# Mutating a nanobody against the iron donor protein CyaY

The target was the iron donor protein CyaY from Myxococcia: MEEKVYRQLVDQAFARIDAAFEDADPDLAESALSQGTLTVTFNNRLRLIISPQTPVRQIWVAFRDRAWHLDHQADTGSWVDDRGQGVELYRLVEQLAHEQAGLQIRV

The starting binder was a 117-residue nanobody: DVQLVESGGGVVQPGGSLRLSCVASGYTFTFNLMGWYRQAPGKEREKVAHISRRLKTEYADSAKGRFTISRDESKNTVYLQMNSLRPEDTAAYYCRAYARSIRRDYWGQGTLVTVSS

The two are predicted to dock like this:
């Protein structure tokens, strides 16, 4: 994948996730994009950190003691864990927002 | 300078109705979320209702079926229609507005609602 295409796909993914929090109560969860990293802070003070990894053309996600390395799936437009466990970026964000803050958002 | 001004509070009998208004001024950004909170004497402030810029609403259980939040962007105003009022609805009612672009909450000074015979 060309770097320009990768950056466009990452920008689209991050904008999509950020927009999903646009209508959310900031007391429950708030997203912020800073220096290319997207951070979601939940009301329990836990942080979901979503960052680009340009050399490997991935999105990396960290939450507590867990991390996922996600590959773009061109046929679906999704980002899926490279270990084959079926973890998908947008569903993971929805799940964590619900589990940590009780939010029901659609990404 | 941002200012939220509530109006429409007063004294009503149980079963009565009131419509609260909150007019926002002094801003150049969009409020992503507006809402109403209330605080009775000696109690914590609690959410009553929220409405998003896209008109998605959320209500506290105590307000469902009796209260309706609405928003008029052309007048920079959020409303709370309160029907079937009960003595336990007696509280100061506060308008909240959240501007996500600057991560800032704004609050009005409140309007008093008293429900008593």
């Amino acid at each position: 994948m060309e770097e320009k295409v990768y950056r466009q796909l990452v920008d689209q993914a991050f904008a999509r996730i950020d927009a999903a929090f646009e209508d959310a109560d900031p007391d429950l969860a708030e997203s912020a994009l800073s220096q290319g990293t997207l951070t979601v802070t939940f009301n329990n003070r836990l942080r979901l950190i979503i960052s680009p990894q340009t050399p490997v053309r991935q999105i990396w996600v960290a939450f507590r003691d867990r991390a996922w390395h996600l590959d773009h799936q061109a046929d679906t437009g999704s980002w899926v864990d490279d270990r084959g466990q079926g973890v998908e970026l947008y569903r993971l964000v929805e799940q964590l927002a619900h589990e940590q803050a009780g939010l029901q958002i659609r990404v | 300078d941002v200012q939220l001004v509530e109006s429409g509070g007063g004294v009503v009998q149980p079963g009565g109705s009131l419509r609260l208004s909150c007019v926002a001024s002094g801003y150049t950004f969009t409020f992503n979320l507006m809402g109403w909170y209330r605080q009775a004497p000696g109690k914590e402030r609690e959410k009553v209702a929220h409405i998003s810029r896209r008109l998605k609403t959320e209500y506290a259980d105590s307000a469902k079926g009796r209260f309706t939040i609405s928003r008029d962007e052309s007048k920079n105003t959020v409303y709370l229609q309160m029907n079937s009022l009960r003595p336990e609805d007696t509280a100061a009612y506060y308008c909240r507005a959240y501007a996500r672009s600057i991560r800032r909450d704004y609050w009005g000074q409140g309007t008093l609602v008293t429900v008593s015979s």

The site was an acidic stretch of CyaY, running from a helix (Asp18, Phe21, Glu22) through a loop (Asp23 to Asp27) into a strand (Glu30, Ser31, Ala32). Residues are numbered sequentially along each chain, without an antibody numbering scheme. All structures and binding effects here are computed estimates that would need confirming by experiment. Each mutant was built on the best design so far, the incumbent, and compared with it.

1. S52H, in CDR2, was predicted to be detrimental to binding relative to the starting design. The binder's Ser52 had rested against the target's Asp23, and with histidine no reliable complex emerged. A ring may have been too bulky for a spot that close to the loop.

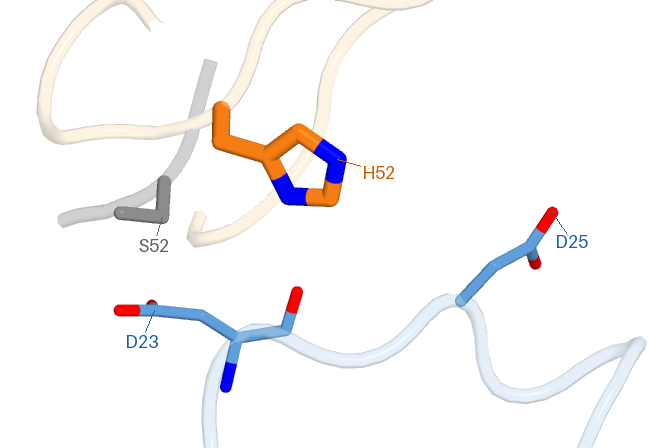
S52H beside the target's Asp23 and Asp25, with the old side chain in gray, the new one in orange and target residues in blue. Each close-up shows one of several predicted models, with close polar atoms joined by dashes; the discussion ignores those that don't recur across predictions.

2. H50K, also in CDR2, placed below the incumbent in predicted binding. His50 had packed against the target's Asp25, and the lysine mutant found no convincing way to dock. Although lysine complements aspartate in charge, the shape of the ring probably mattered more here.

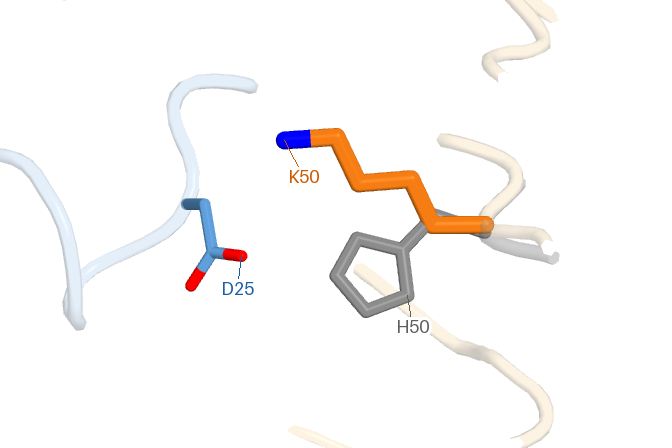
H50K beside the target's Asp25.

3. R100H, in CDR3, appeared beneficial to predicted binding and became the incumbent. Arg100 had made a salt bridge and a backbone hydrogen bond to the target's Asp18, packed on Glu22 and hydrogen-bonded to Ser31. Histidine gave up the salt bridge and Ser31, but hydrogen-bonded to both the side chain and backbone of Asp18 and stayed against Glu22. Elsewhere, the binder's Arg103 lost its salt bridge to Glu30, while its Asn32 gained hydrogen bonds to Asp23 and the Glu22 backbone. The shorter side chain may have let CDR1 settle onto the target.

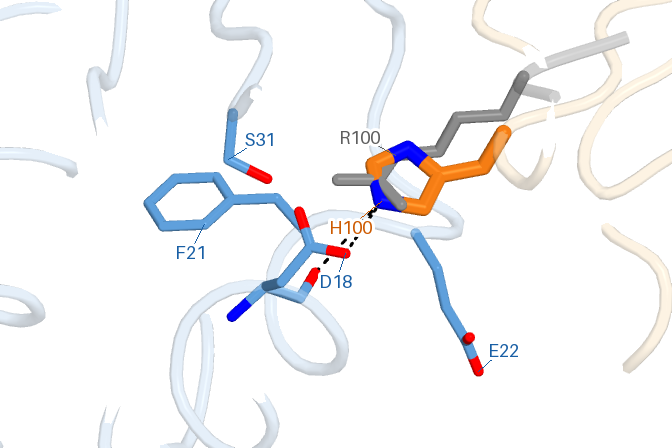
R100H with the target's Asp18, Phe21, Glu22 and Ser31.

4. For R103G, in CDR3, the prediction was weaker binding than the incumbent's. Arg103 by then formed a salt bridge with the target's Asp18, lay against Glu30 and hydrogen-bonded to the Ser31 backbone. Glycine only grazed Glu30, which suggested that a side chain was needed to reach the strand.

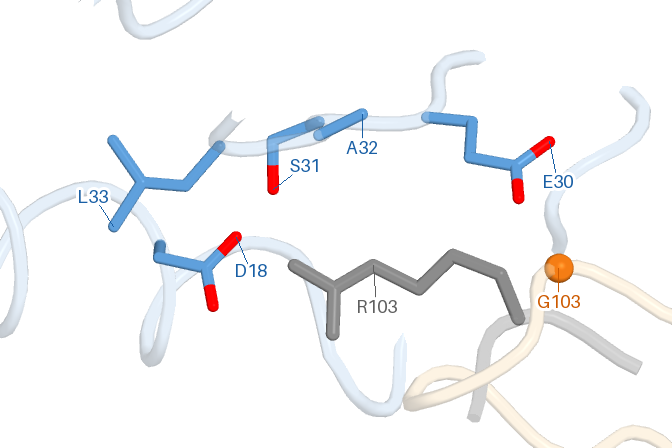
R103G with the target's Asp18 and Glu30 through Leu33.

5. Predicted binding under R103H was improved, and the mutation was carried forward. Histidine dropped arginine's links to the target's Asp18 and Ser31, hydrogen-bonding to Glu30 and packing on both Glu30 and Ala32. Taken with the glycine result, this implied that a close polar fit to the strand was worth more than a long reach to a charge.

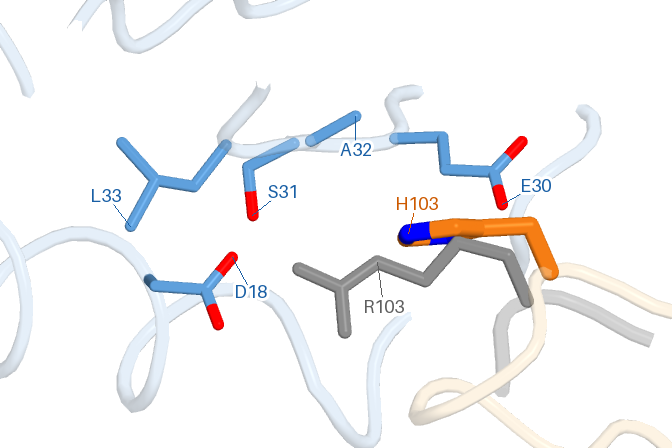
R103H with the target's Asp18 and Glu30 through Leu33.

6. R96F, in CDR3, was likely to be very detrimental to binding. Arg96 had formed salt bridges with the target's Asp25 and Asp27 and packed on Pro26 between them. Phenylalanine offers those carboxylates neither charge nor a hydrogen bond donor, and the mutant had no dependable bound position.

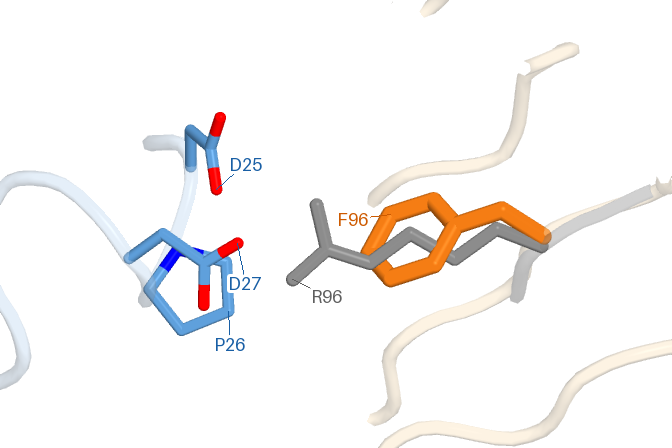
R96F laid onto the earlier design's pose, with the target's Asp25, Pro26 and Asp27.

7. R54H, in CDR2, came out about level with the incumbent in predicted binding and was not kept. Arg54's salt bridges to the target's Glu22 and Asp23 gave way to a hydrogen bond with Asp23. Those ion pairs apparently added little over what histidine supplied.

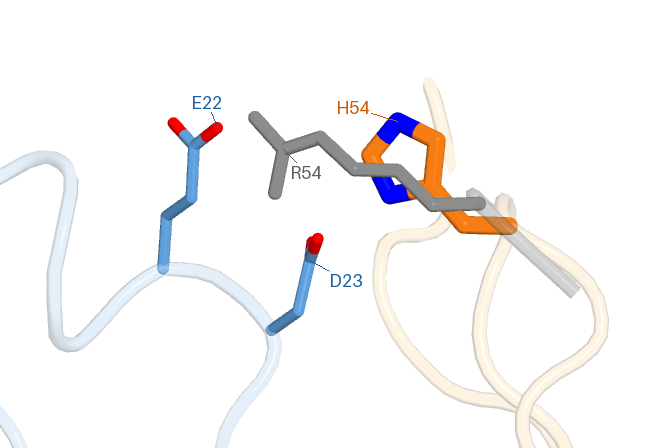
R54H beside the target's Glu22 and Asp23.

8. D105S, in CDR3, looked beneficial to computed binding and joined R100H and R103H in the incumbent. The binder's Asp105 had sat near the target's Asp27, negative against negative, whereas serine merely brushed Pro26. The binder's framework Lys47 also recovered a salt bridge to Asp25 seen in the starting design, and Arg96 stopped packing on Pro26. Since serine touched so little, relief of repulsion was the likeliest source of the gain.

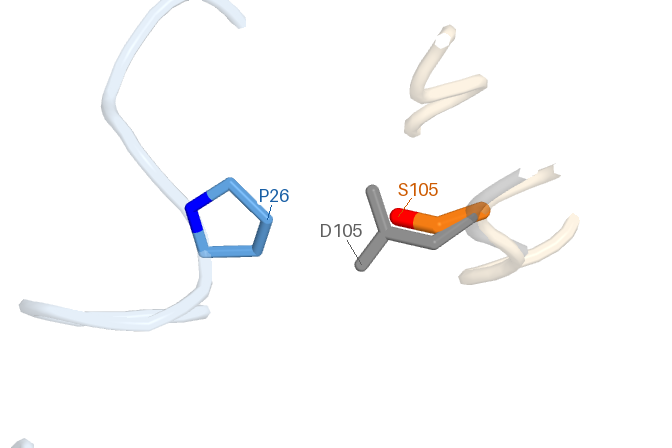
D105S near the target's Pro26.

9. For Y98K, in CDR3, the call was much weaker predicted binding. Tyr98 had packed on the target's Pro26 and Glu30 and hydrogen-bonded to Glu30. Lysine kept Pro26 but turned to the backbone of Phe21, Glu22 and Ala24. On the binder, Tyr37 picked up Asp27 and Arg96 regained Pro26, but Asn32 lost its hydrogen bonds and Leu33 left Asp25. The new contacts apparently could not replace a ring spanning loop and strand, together with the hold of CDR1.

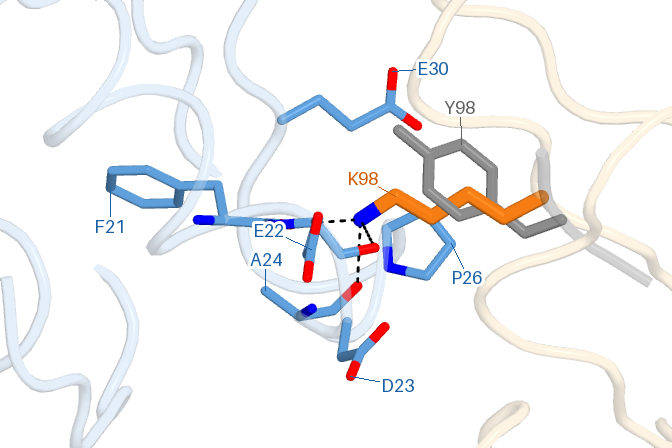
Y98K with the target's Phe21 through Ala24, Pro26 and Glu30.

10. Modelled binding under R96G was severely impaired. Glycine removed the salt bridges to the target's Asp25 and Asp27, and no trustworthy complex formed. Because glycine adds no bulk, crowding alone seemed unlikely to explain the losses at this position, and the missing charge was a common thread.

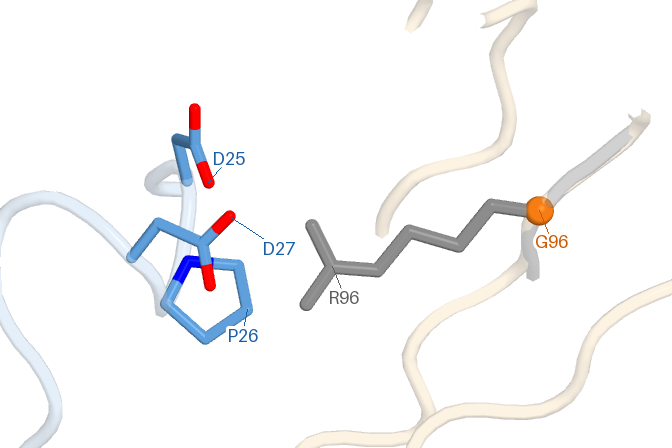
R96G laid onto the earlier design's pose, with the target's Asp25, Pro26 and Asp27.

11. H100Y was expected to be strongly detrimental relative to the incumbent. Like histidine, tyrosine hydrogen-bonded to the target's Asp18 and packed on Asp18 and Glu22, and it added contacts with Phe21 and Ser31. The binder's Tyr98, however, no longer packed on Glu30. The larger ring may have disturbed its neighbor, though the contacts did not account for so large a drop.

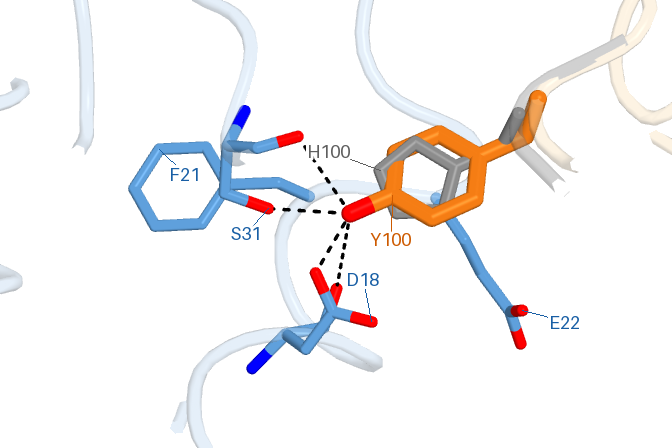
H100Y with the target's Asp18, Phe21, Glu22 and Ser31.

12. F29Y, in CDR1, ranked roughly even with the incumbent in predicted binding and was set aside. Neither ring made lasting contact with the target, so the added hydroxyl presumably had no partner there.

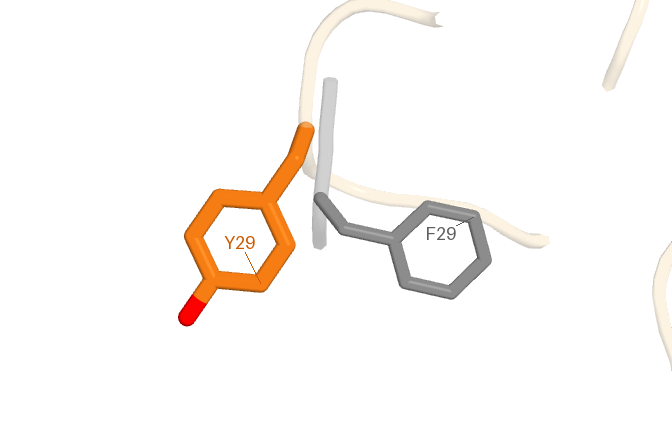
F29Y, with no target residue close enough to be drawn.

13. K56S, in CDR2, appeared inconsequential for predicted binding, and the incumbent stayed. Neither lysine nor serine consistently touched the target. A positive charge outside the contact surface seemed to count for little, even against an acidic site.

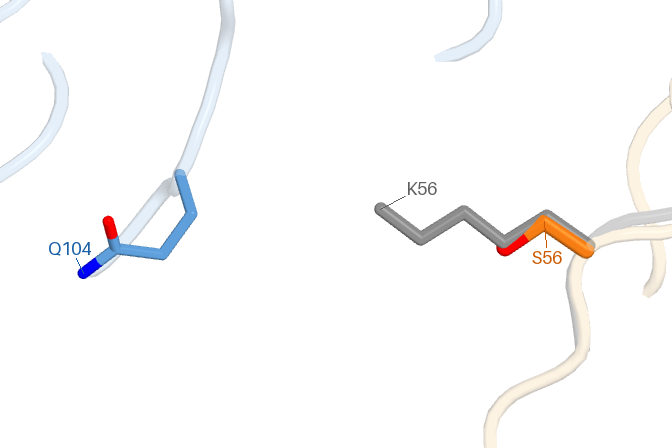
K56S with the target's Gln104.

14. For R54H, now in the presence of D105S, predicted binding was again essentially unchanged, and arginine was retained. This time histidine only skimmed the target's Asp23. Losing the salt bridges to Glu22 and Asp23 with almost nothing in return strengthened the case that they were dispensable.

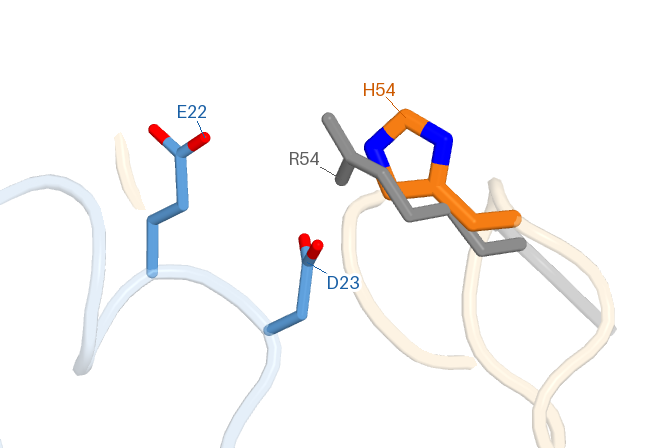
R54H in the D105S background, beside the target's Glu22 and Asp23.

15. Computed binding under H100R, a return to the starting residue, was greatly impaired. Arginine restored the salt bridge to the target's Asp18 and the hydrogen bond to Ser31, but the binder's Asn32 lost its hold on Glu22 and Asp23. This mirrored mutant 3 and supported the idea that arginine here kept CDR1 from seating.

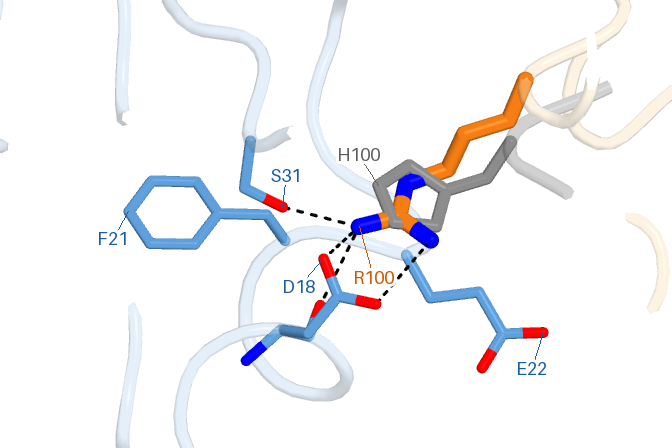
H100R with the target's Asp18, Phe21, Glu22 and Ser31.

16. R96Y was likely to be highly detrimental to binding. The salt bridges to the target's Asp25 and Asp27 were gone, and no credible docked structure resulted. A neutral hydroxyl was apparently no substitute for a charged group that could span both aspartates.

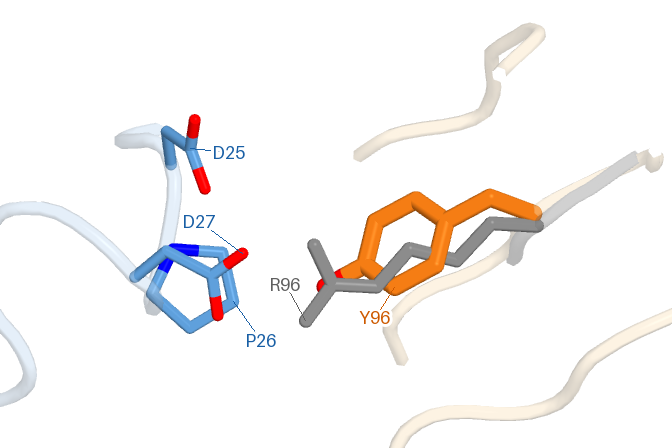
R96Y laid onto the earlier design's pose, with the target's Asp25, Pro26 and Asp27.

17. R96W fell far below the incumbent in predicted binding. The nanobody docked differently, with tryptophan against the target's Ala15 and without the salt bridges to Asp25 and Asp27. This fitted the view that Arg96 anchored the original orientation.

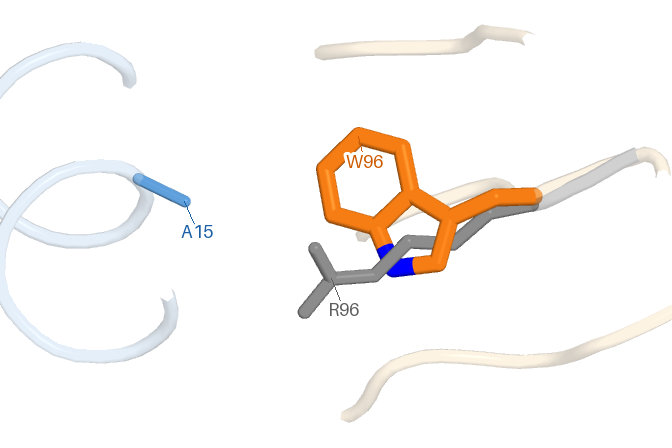
R96W near the target's Ala15, with the old binder laid onto the new pose.

18. N32H, in CDR1, appeared very detrimental to predicted binding. Asn32 had packed on the target's Glu22 and Asp23, hydrogen-bonding to the backbone of the first and the side chain of the second. Histidine kept only the packing on Glu22, probably because its ring could not reproduce the geometry of the small amide.

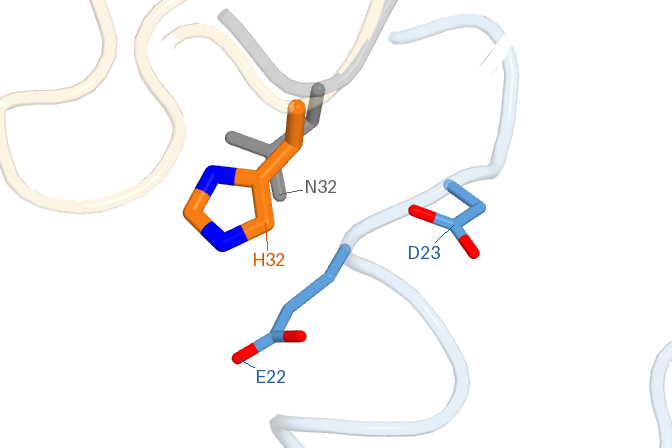
N32H beside the target's Glu22 and Asp23.

The best design overall carried R100H+R103H+D105S. It was predicted to bind far better than the starting nanobody, with a confidently modelled interface.

Its sequence was: DVQLVESGGGVVQPGGSLRLSCVASGYTFTFNLMGWYRQAPGKEREKVAHISRRLKTEYADSAKGRFTISRDESKNTVYLQMNSLRPEDTAAYYCRAYAHSIHRSYWGQGTLVTVSS

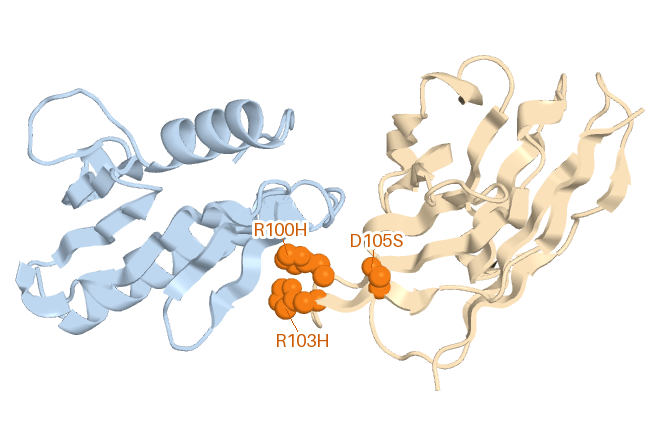
The final complex, with the target in pale blue, the binder in pale orange and the side chains that differ from the start as orange spheres.

The predictions favored a binder anchored by Arg96 across the target's Asp25 and Asp27, with Tyr98 spanning Pro26 and Glu30 and the amide of Asn32 hydrogen-bonded to Glu22 and Asp23. They preferred compact, polar histidines at binder position 100, against Asp18 and Glu22, and at 103, against Glu30 and Ala32. Along the target's loop, they favored keeping a small Ser52 by Asp23 and the His50 ring on Asp25. The binder's Leu33 and Lys47 also met Asp25 but were never varied, while positions 29, 54 and 56 tolerated the changes tried.

The predictions argued against an acidic side chain at binder position 105, any of the uncharged replacements for Arg96, longer side chains at 100 and glycine at 103. Acidic as this site was, lysine at 50 or 98 and arginine at 100 or 103 all fared worse in the models than a ring that fitted. Positive charge was most clearly favored at one place, facing Asp25 and Asp27.